Designing a Minibinder Against a DUF4143 Domain

A surface that mixes exposed hydrocarbon with charges and free backbone groups asks a binder to exclude water in some places and replace its hydrogen bonds in others. This site on a DUF4143 domain-containing protein from Sulfolobaceae posed that problem, with leucine-rich helices lying beside a tyrosine-bearing loop and several charged side chains.

The target sequence was: MISRVAVRAKDKGRVIENLVALKLFRDNQLKGLYYVKGKDFEVDFYDEINSRLLQVTYASDKIEEREIRSLLKAEEMLRAKELIVITYDIEGEEEREGKKIKLIPLYKFLLS

The starting design, a helical minibinder of 80 residues, was: MSEKERALKRAKEIIKNNPEWKKAFEEIKKVVEADDGEEYEYGLGPPGPSARKLVKKIKNPLILLVAFLGVMAEMEEEEQ

All structures and binding outcomes described here were predicted by computer, and none came from an experiment. Each candidate was made from and compared with the parent sequence, the best design up to that point. Residues belong to the binder unless identified as the target's.

The first candidate carried K56I/M75S. K56, in helix 3, rested on target L30, while M75, in helix 4, lay against target K12, V15 and I16. Predicted binding was far weaker, and the pair was discarded. The candidate could not be placed reliably on the target, so its contacts were unknown. Replacing methionine with a small polar serine may have removed important hydrophobic contact, although the two substitutions were not separated.

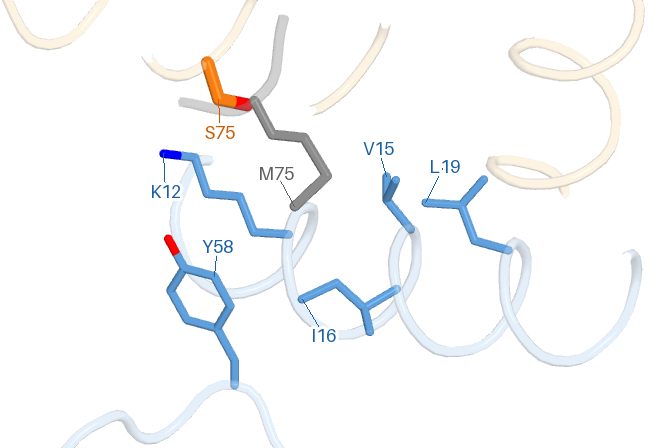
M75S is shown laid onto the parent's pose, with the old side chain gray, the new one orange, and target K12, V15, I16, L19 and Y58 blue. Here and below, any dashes link polar atoms that lie close in one sampled model; the discussion ignores those that don't recur across predictions.

V32A/Y40R changed a helix 2 valine that contacted target V15, N18 and L19, and a loop tyrosine that only grazed target K37. Predicted affinity rose sharply, and this became the parent sequence. A32 kept the L19 contact and a backbone hydrogen bond to N18 of the target, while R40 formed salt bridges with target E17 and E42 and lay against target Y35. New backbone hydrogen bonds also joined V31 to target N18 and E41 to target Y35. Charge pairing, closer seating of the helix, or both could account for the gain.

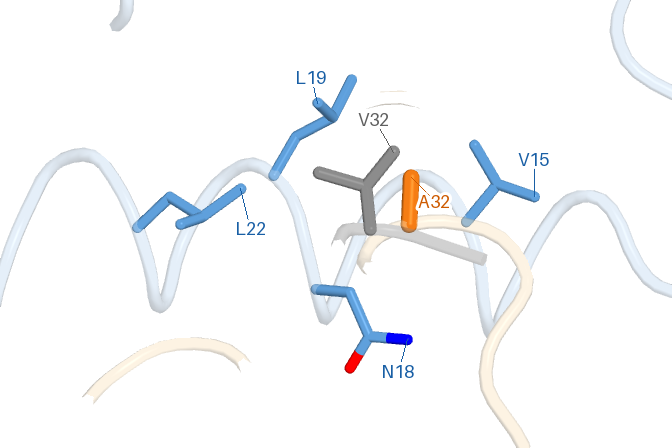
V32A is shown with target V15, N18, L19 and L22.

Next came Y42E/F68I. The loop residue Y42 had covered target K37, G38 and K39, and F68, in helix 4, had met target L19, L22, K23 and L110. Predicted binding was stronger, so both substitutions were carried forward. The new glutamate touched only target G38, whereas I68 retained all three leucines. A7 and L69 now reached target L111, though E3 and L65 each lost a contact. Isoleucine may have fitted the leucine patch better, or glutamate may have suited the nearby lysines.

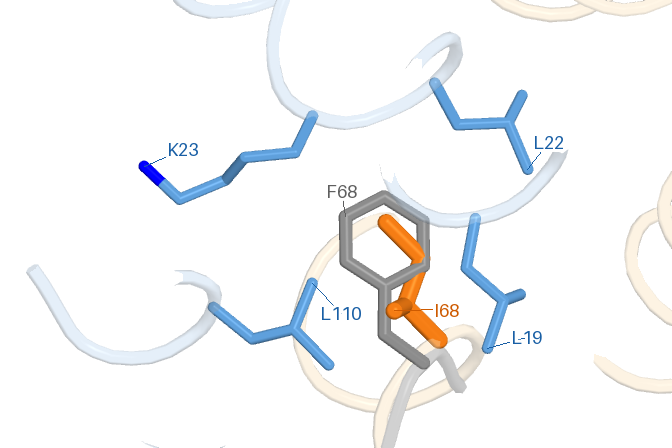
F68I is shown with target L19, L22, K23 and L110.

In E42T/E78T, threonines replaced the glutamate beside target G38 and another that brushed target V7. Predicted affinity was essentially unchanged, and the parent sequence stood. Both threonines made only glancing contacts, suggesting that neither negative charge was essential.

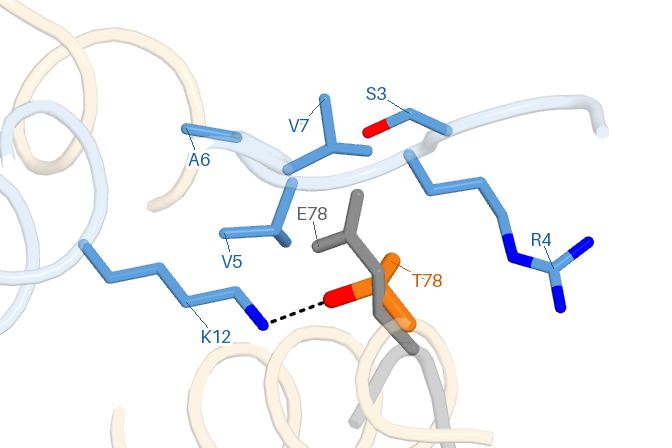
E78T is shown near target V5, V7 and K12.

R52L replaced a helix 3 arginine that leaned on target F25 and L30 and hydrogen-bonded to the latter's backbone. The substitution was expected neither to help nor to hurt and was not kept. Leucine preserved both packing contacts without the hydrogen bond, so nonpolar contact probably sufficed there.

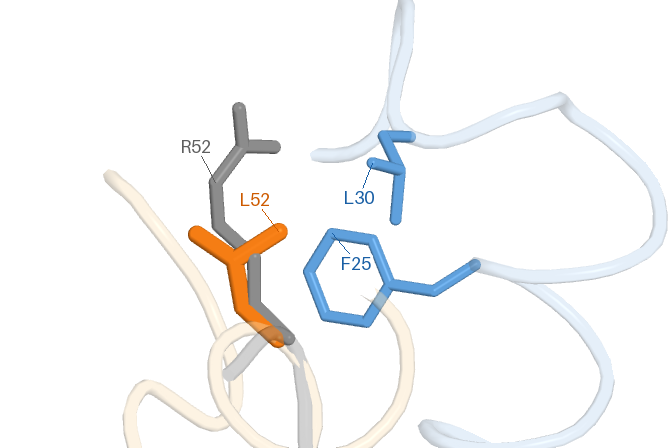
R52L is shown beside target F25 and L30.

E33D/P46K altered a helix 2 glutamate with a backbone hydrogen bond to target R14 and a loop proline at the edge of target Y35. Predicted binding stayed level, leaving the parent sequence in place. D33 added a salt bridge to target R14, while K46 remained marginal. An exposed ion pair may gain little over the same charges surrounded by water.

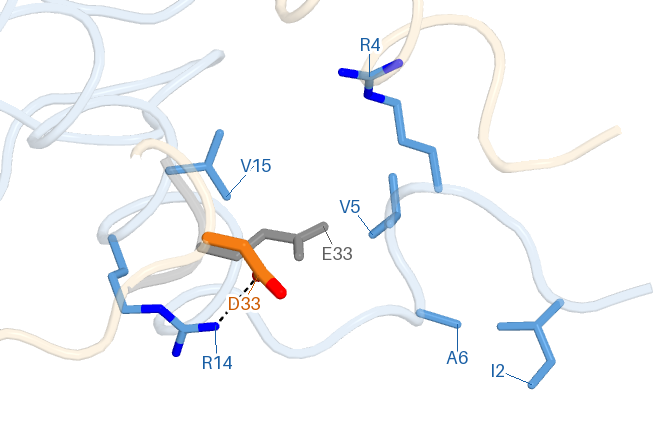
E33D is shown with target R4, R14 and V15.

The following candidate was G45V/L64Q. G45, in the loop, formed a main-chain hydrogen bond with target Y35, and L64, in helix 4, lay along target R26. Predicted affinity fell, and the pair was dropped. V45 kept its bond and added packing on target Y35, and Q64 made hydrogen bonds to target R26 and the backbone of target L22. However, R40 lost its salt bridge to target E42, and E41 its bond to target Y35. Valine may have distorted the loop, or glutamine may have been costly to bury.

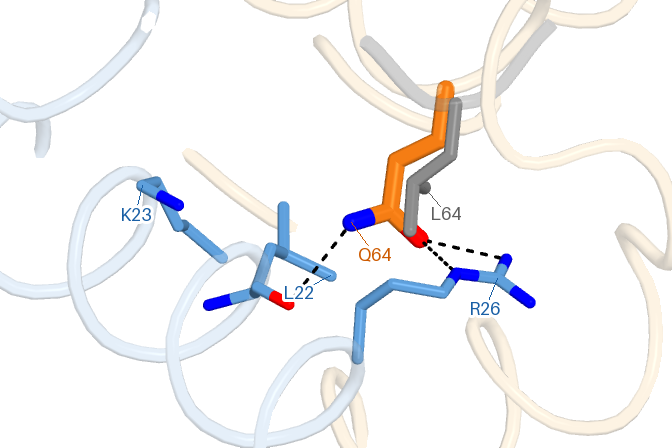
L64Q is shown with target L22, K23 and R26.

G48M/E78W enlarged two residues that scarcely reached target F25 and V7, respectively. There was no appreciable change in predicted affinity, and neither was retained. M48 contacted target E17, A21 and F45, while W78 stayed peripheral. Contacts lost at V31, E33 and A34 may have offset the added packing.

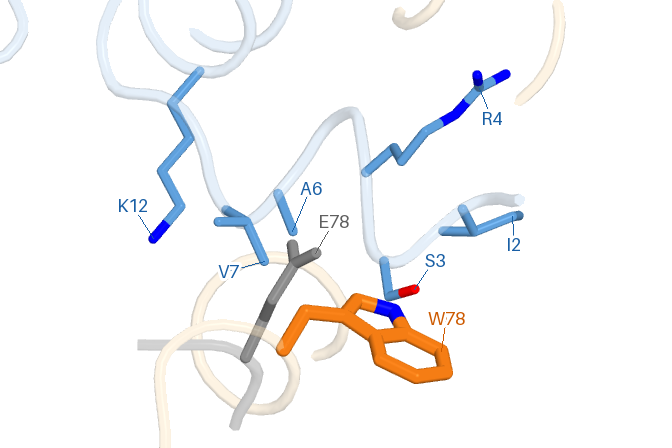
E78W is shown near target R4, V7 and K12.

E33D/E74D shortened the residue whose backbone bonded to target R14, along with a helix 4 glutamate that had no consistent partner. Predicted binding matched that of the parent sequence, which was kept. D33 traded its backbone bond for a salt bridge to the same arginine, again apparently with little net value.

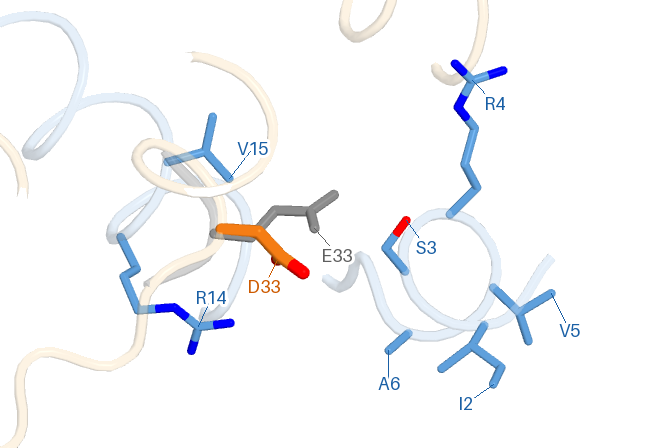
E33D is shown among target I2, R4, R14 and V15.

E3V changed a helix 1 glutamate that rested against target L111. Predicted affinity held steady, and the substitution was set aside. Valine made only slight contact with that leucine, implying that the original contact contributed little.

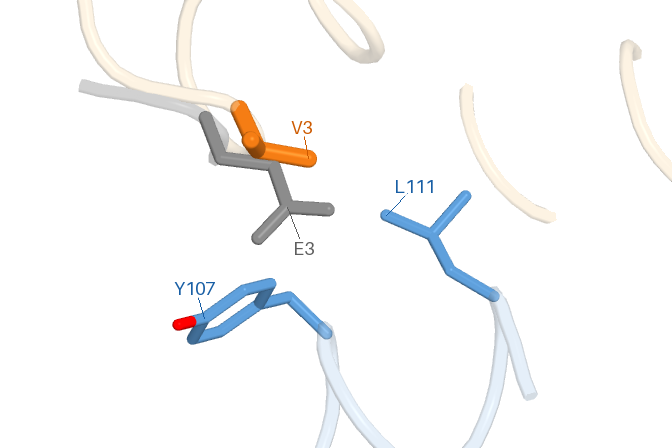
E3V is shown beside target Y107 and L111.

In K29R/A51L, the helix 2 lysine had no lasting target contact, whereas the helix 3 alanine sat on target A21 and L22. The pair was expected to make little difference and was not adopted. R29 remained unengaged, and L51 reached target N18, L22 and F25. V31 and A34 lost their hydrogen bonds to target N18, so the leucine may simply have exchanged one set of interactions for another.

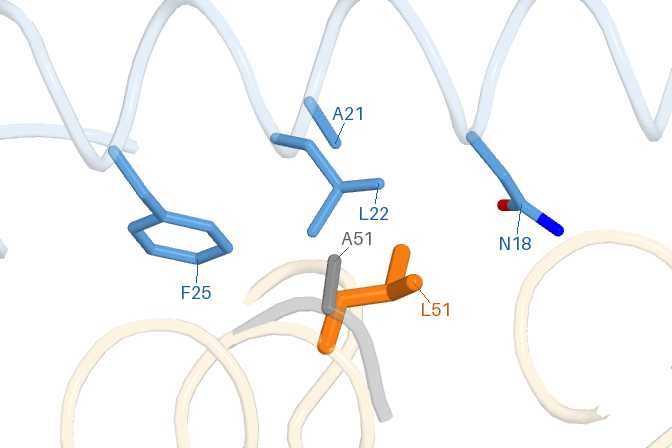
A51L is shown with target N18, A21, L22 and F25.

K4T shortened a helix 1 lysine that lay against target Y107. Predicted affinity decreased, and lysine was retained. Threonine still touched the tyrosine, but A7 lost contact with target L111. Lysine's long chain may have covered the ring better, or the β-branched threonine may have unsettled the helix.

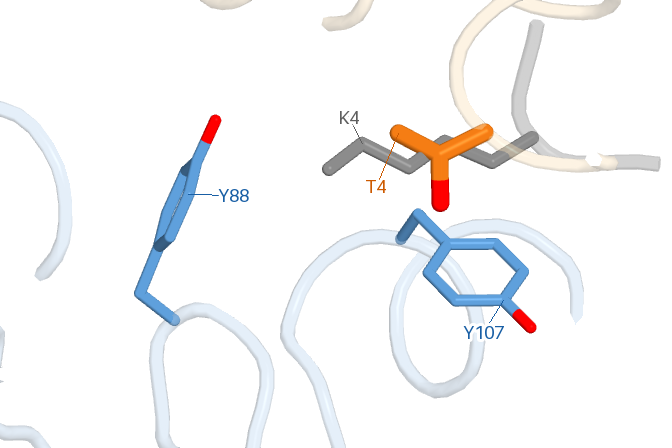
K4T is shown with target Y88 and Y107.

K56E reversed the charge of the residue resting on target L30. Predicted binding was about the same, and the parent sequence remained. Glutamate preserved the contact, which probably depended on methylene groups more than on charge.

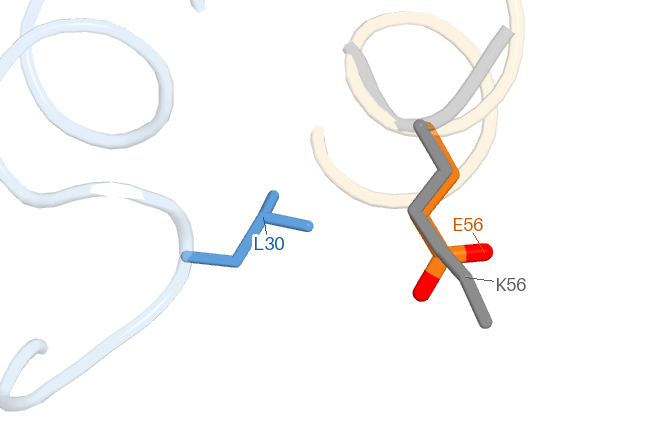
K56E is shown beside target L30.

R40K replaced the arginine that bridged target E17 and E42 and contacted target Y35. Predicted affinity hardly moved, and arginine stayed. Lysine lay against target Y35 and K37 and kept only the bridge to target E42, suggesting that either cation could serve.

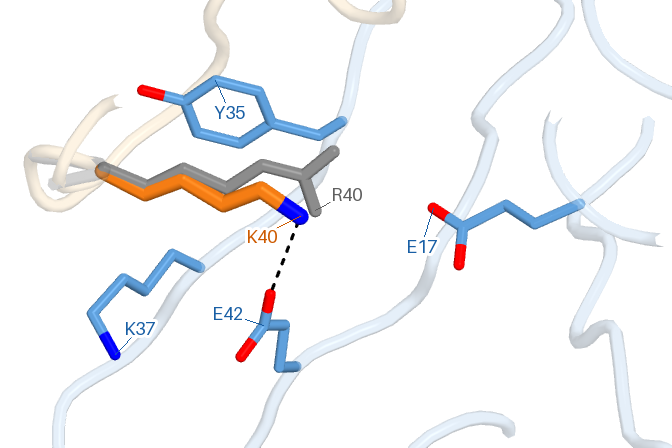
R40K is shown with target E17, Y35, K37 and E42.

E78M altered the helix 4 glutamate that skimmed target V7. The change was neutral for predicted binding and was not carried forward. Methionine settled against target V5 and V7, but packing at this edge of the site seemed to offer little.

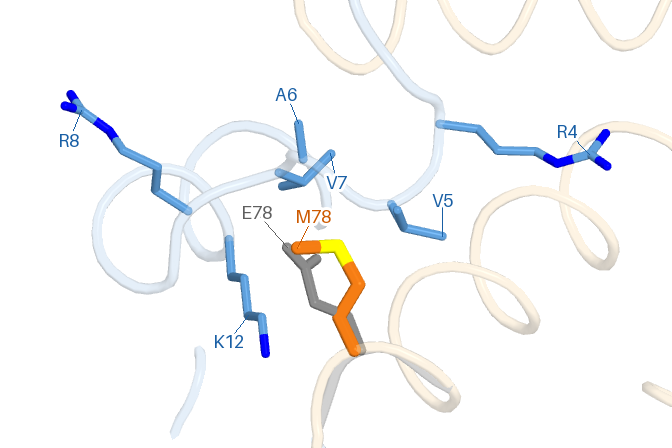
E78M is shown near target V5, V7 and K12.

G45V/M75L changed the glycine paired with the backbone of target Y35 and the methionine that spanned target K12, V15, I16 and Y88. Predicted affinity was lower, and the candidate was rejected. V45 again kept its hydrogen bond and touched the tyrosine, but L75 reached only target V15. Both backbone bonds to target R14 also disappeared. Leucine's shorter reach, strain in the loop, or both may have been responsible.

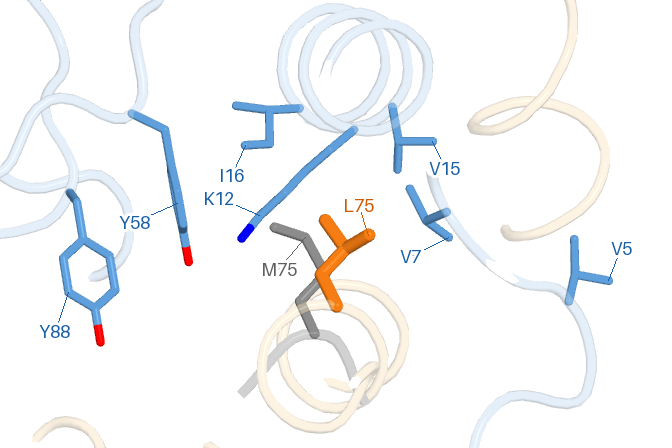
M75L is shown with target K12, V15, I16 and Y88.

V31L/K56R involved a helix 2 valine that touched target L22 and bonded through its backbone to target N18, plus the lysine on target L30. Predicted binding was comparable, so the parent sequence was unchanged. Both new residues kept those contacts, and L31 added packing on target N18, perhaps balanced by contacts lost at L44 and L54.

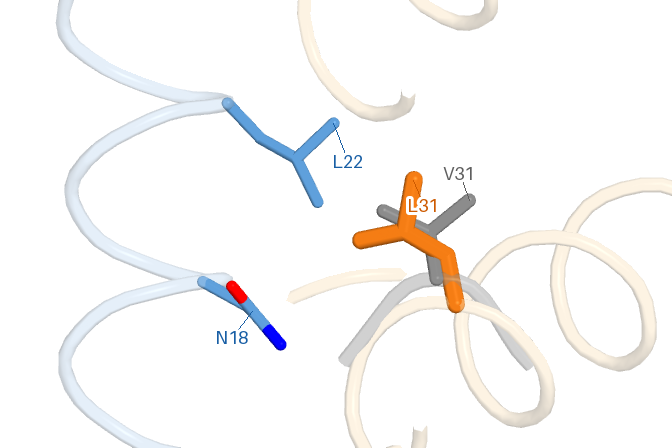
V31L is shown with target N18 and L22.

V31N put a polar amide in place of the same valine beside target N18 and L22. Predicted affinity neither rose nor fell appreciably, and valine was kept. N31 made little contact and several nearby backbone hydrogen bonds were lost, but A32 gained packing on target V15 and N18, which may have compensated.

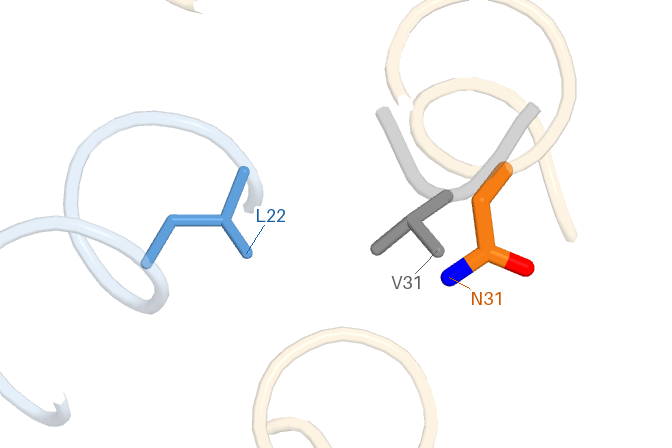
V31N is shown beside target L22.

I28V removed one carbon from a helix 2 isoleucine that pressed on target L22. Predicted affinity increased, and the substitution was adopted. V28 only lightly touched target L19 and L22, and E33 lost its backbone bond to target R14. These contacts did not explain the gain, though relief of crowding was one possibility.

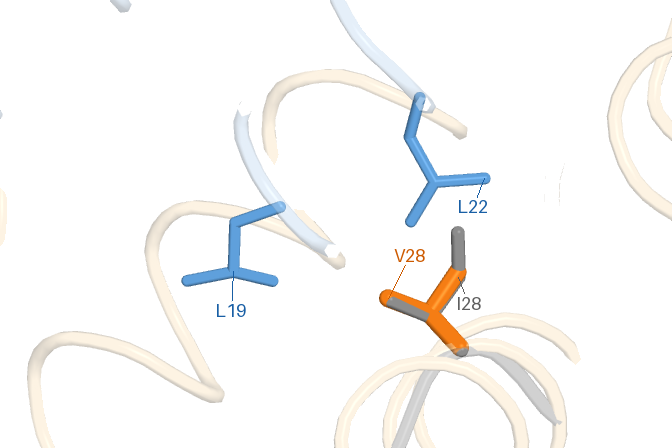
I28V is shown with target L19 and L22.

The best design overall carried I28V/V32A/Y40R/Y42E/F68I, and its predicted binding was far stronger than that of the starting design. Its sequence was: MSEKERALKRAKEIIKNNPEWKKAFEEVKKVAEADDGEEREEGLGPPGPSARKLVKKIKNPLILLVAILGVMAEMEEEEQ

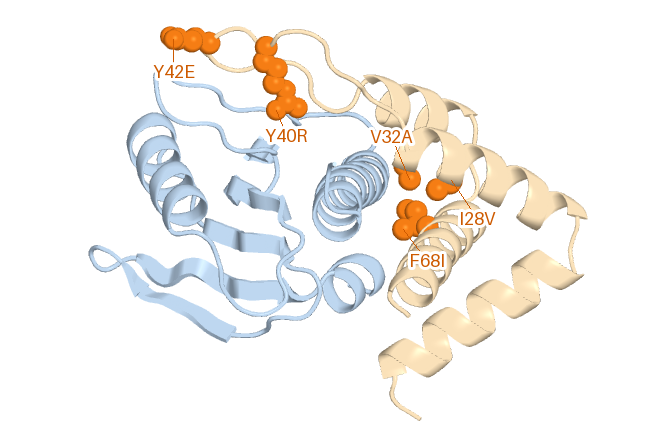
The whole final complex is shown with the target pale blue, the binder pale orange, and side chains that differ from the start as orange spheres.

The predictions favored a closely fitted, largely aliphatic face over target L19, L22 and L110. In the confidently modelled final interface, this included A32, A51, L54, V55, I68, L69 and V71. Smaller side chains at 28, 32 and 68 accompanied the gains, although only position 28 was changed alone. Further along helix 4, M72 and M75 supplied long hydrophobic side chains, E76 bonded to target Y88, and E79 paired with target K12. In helix 1, lysine was preferred to threonine at position 4, against target Y107.

In the loop, the favored designs had arginine or lysine at position 40 facing the target's glutamates. G43 and G45 paired with the target backbone, while L44 and P47 packed among its aromatic and aliphatic side chains. Extra bulk at 48, 51 or 78 and an added salt bridge at 33 brought no predicted benefit. Although the evidence came from paired substitutions, the predictions favored keeping M75, G45 and L64, and avoiding a shorter side chain at 75, valine at 45 and glutamine at 64.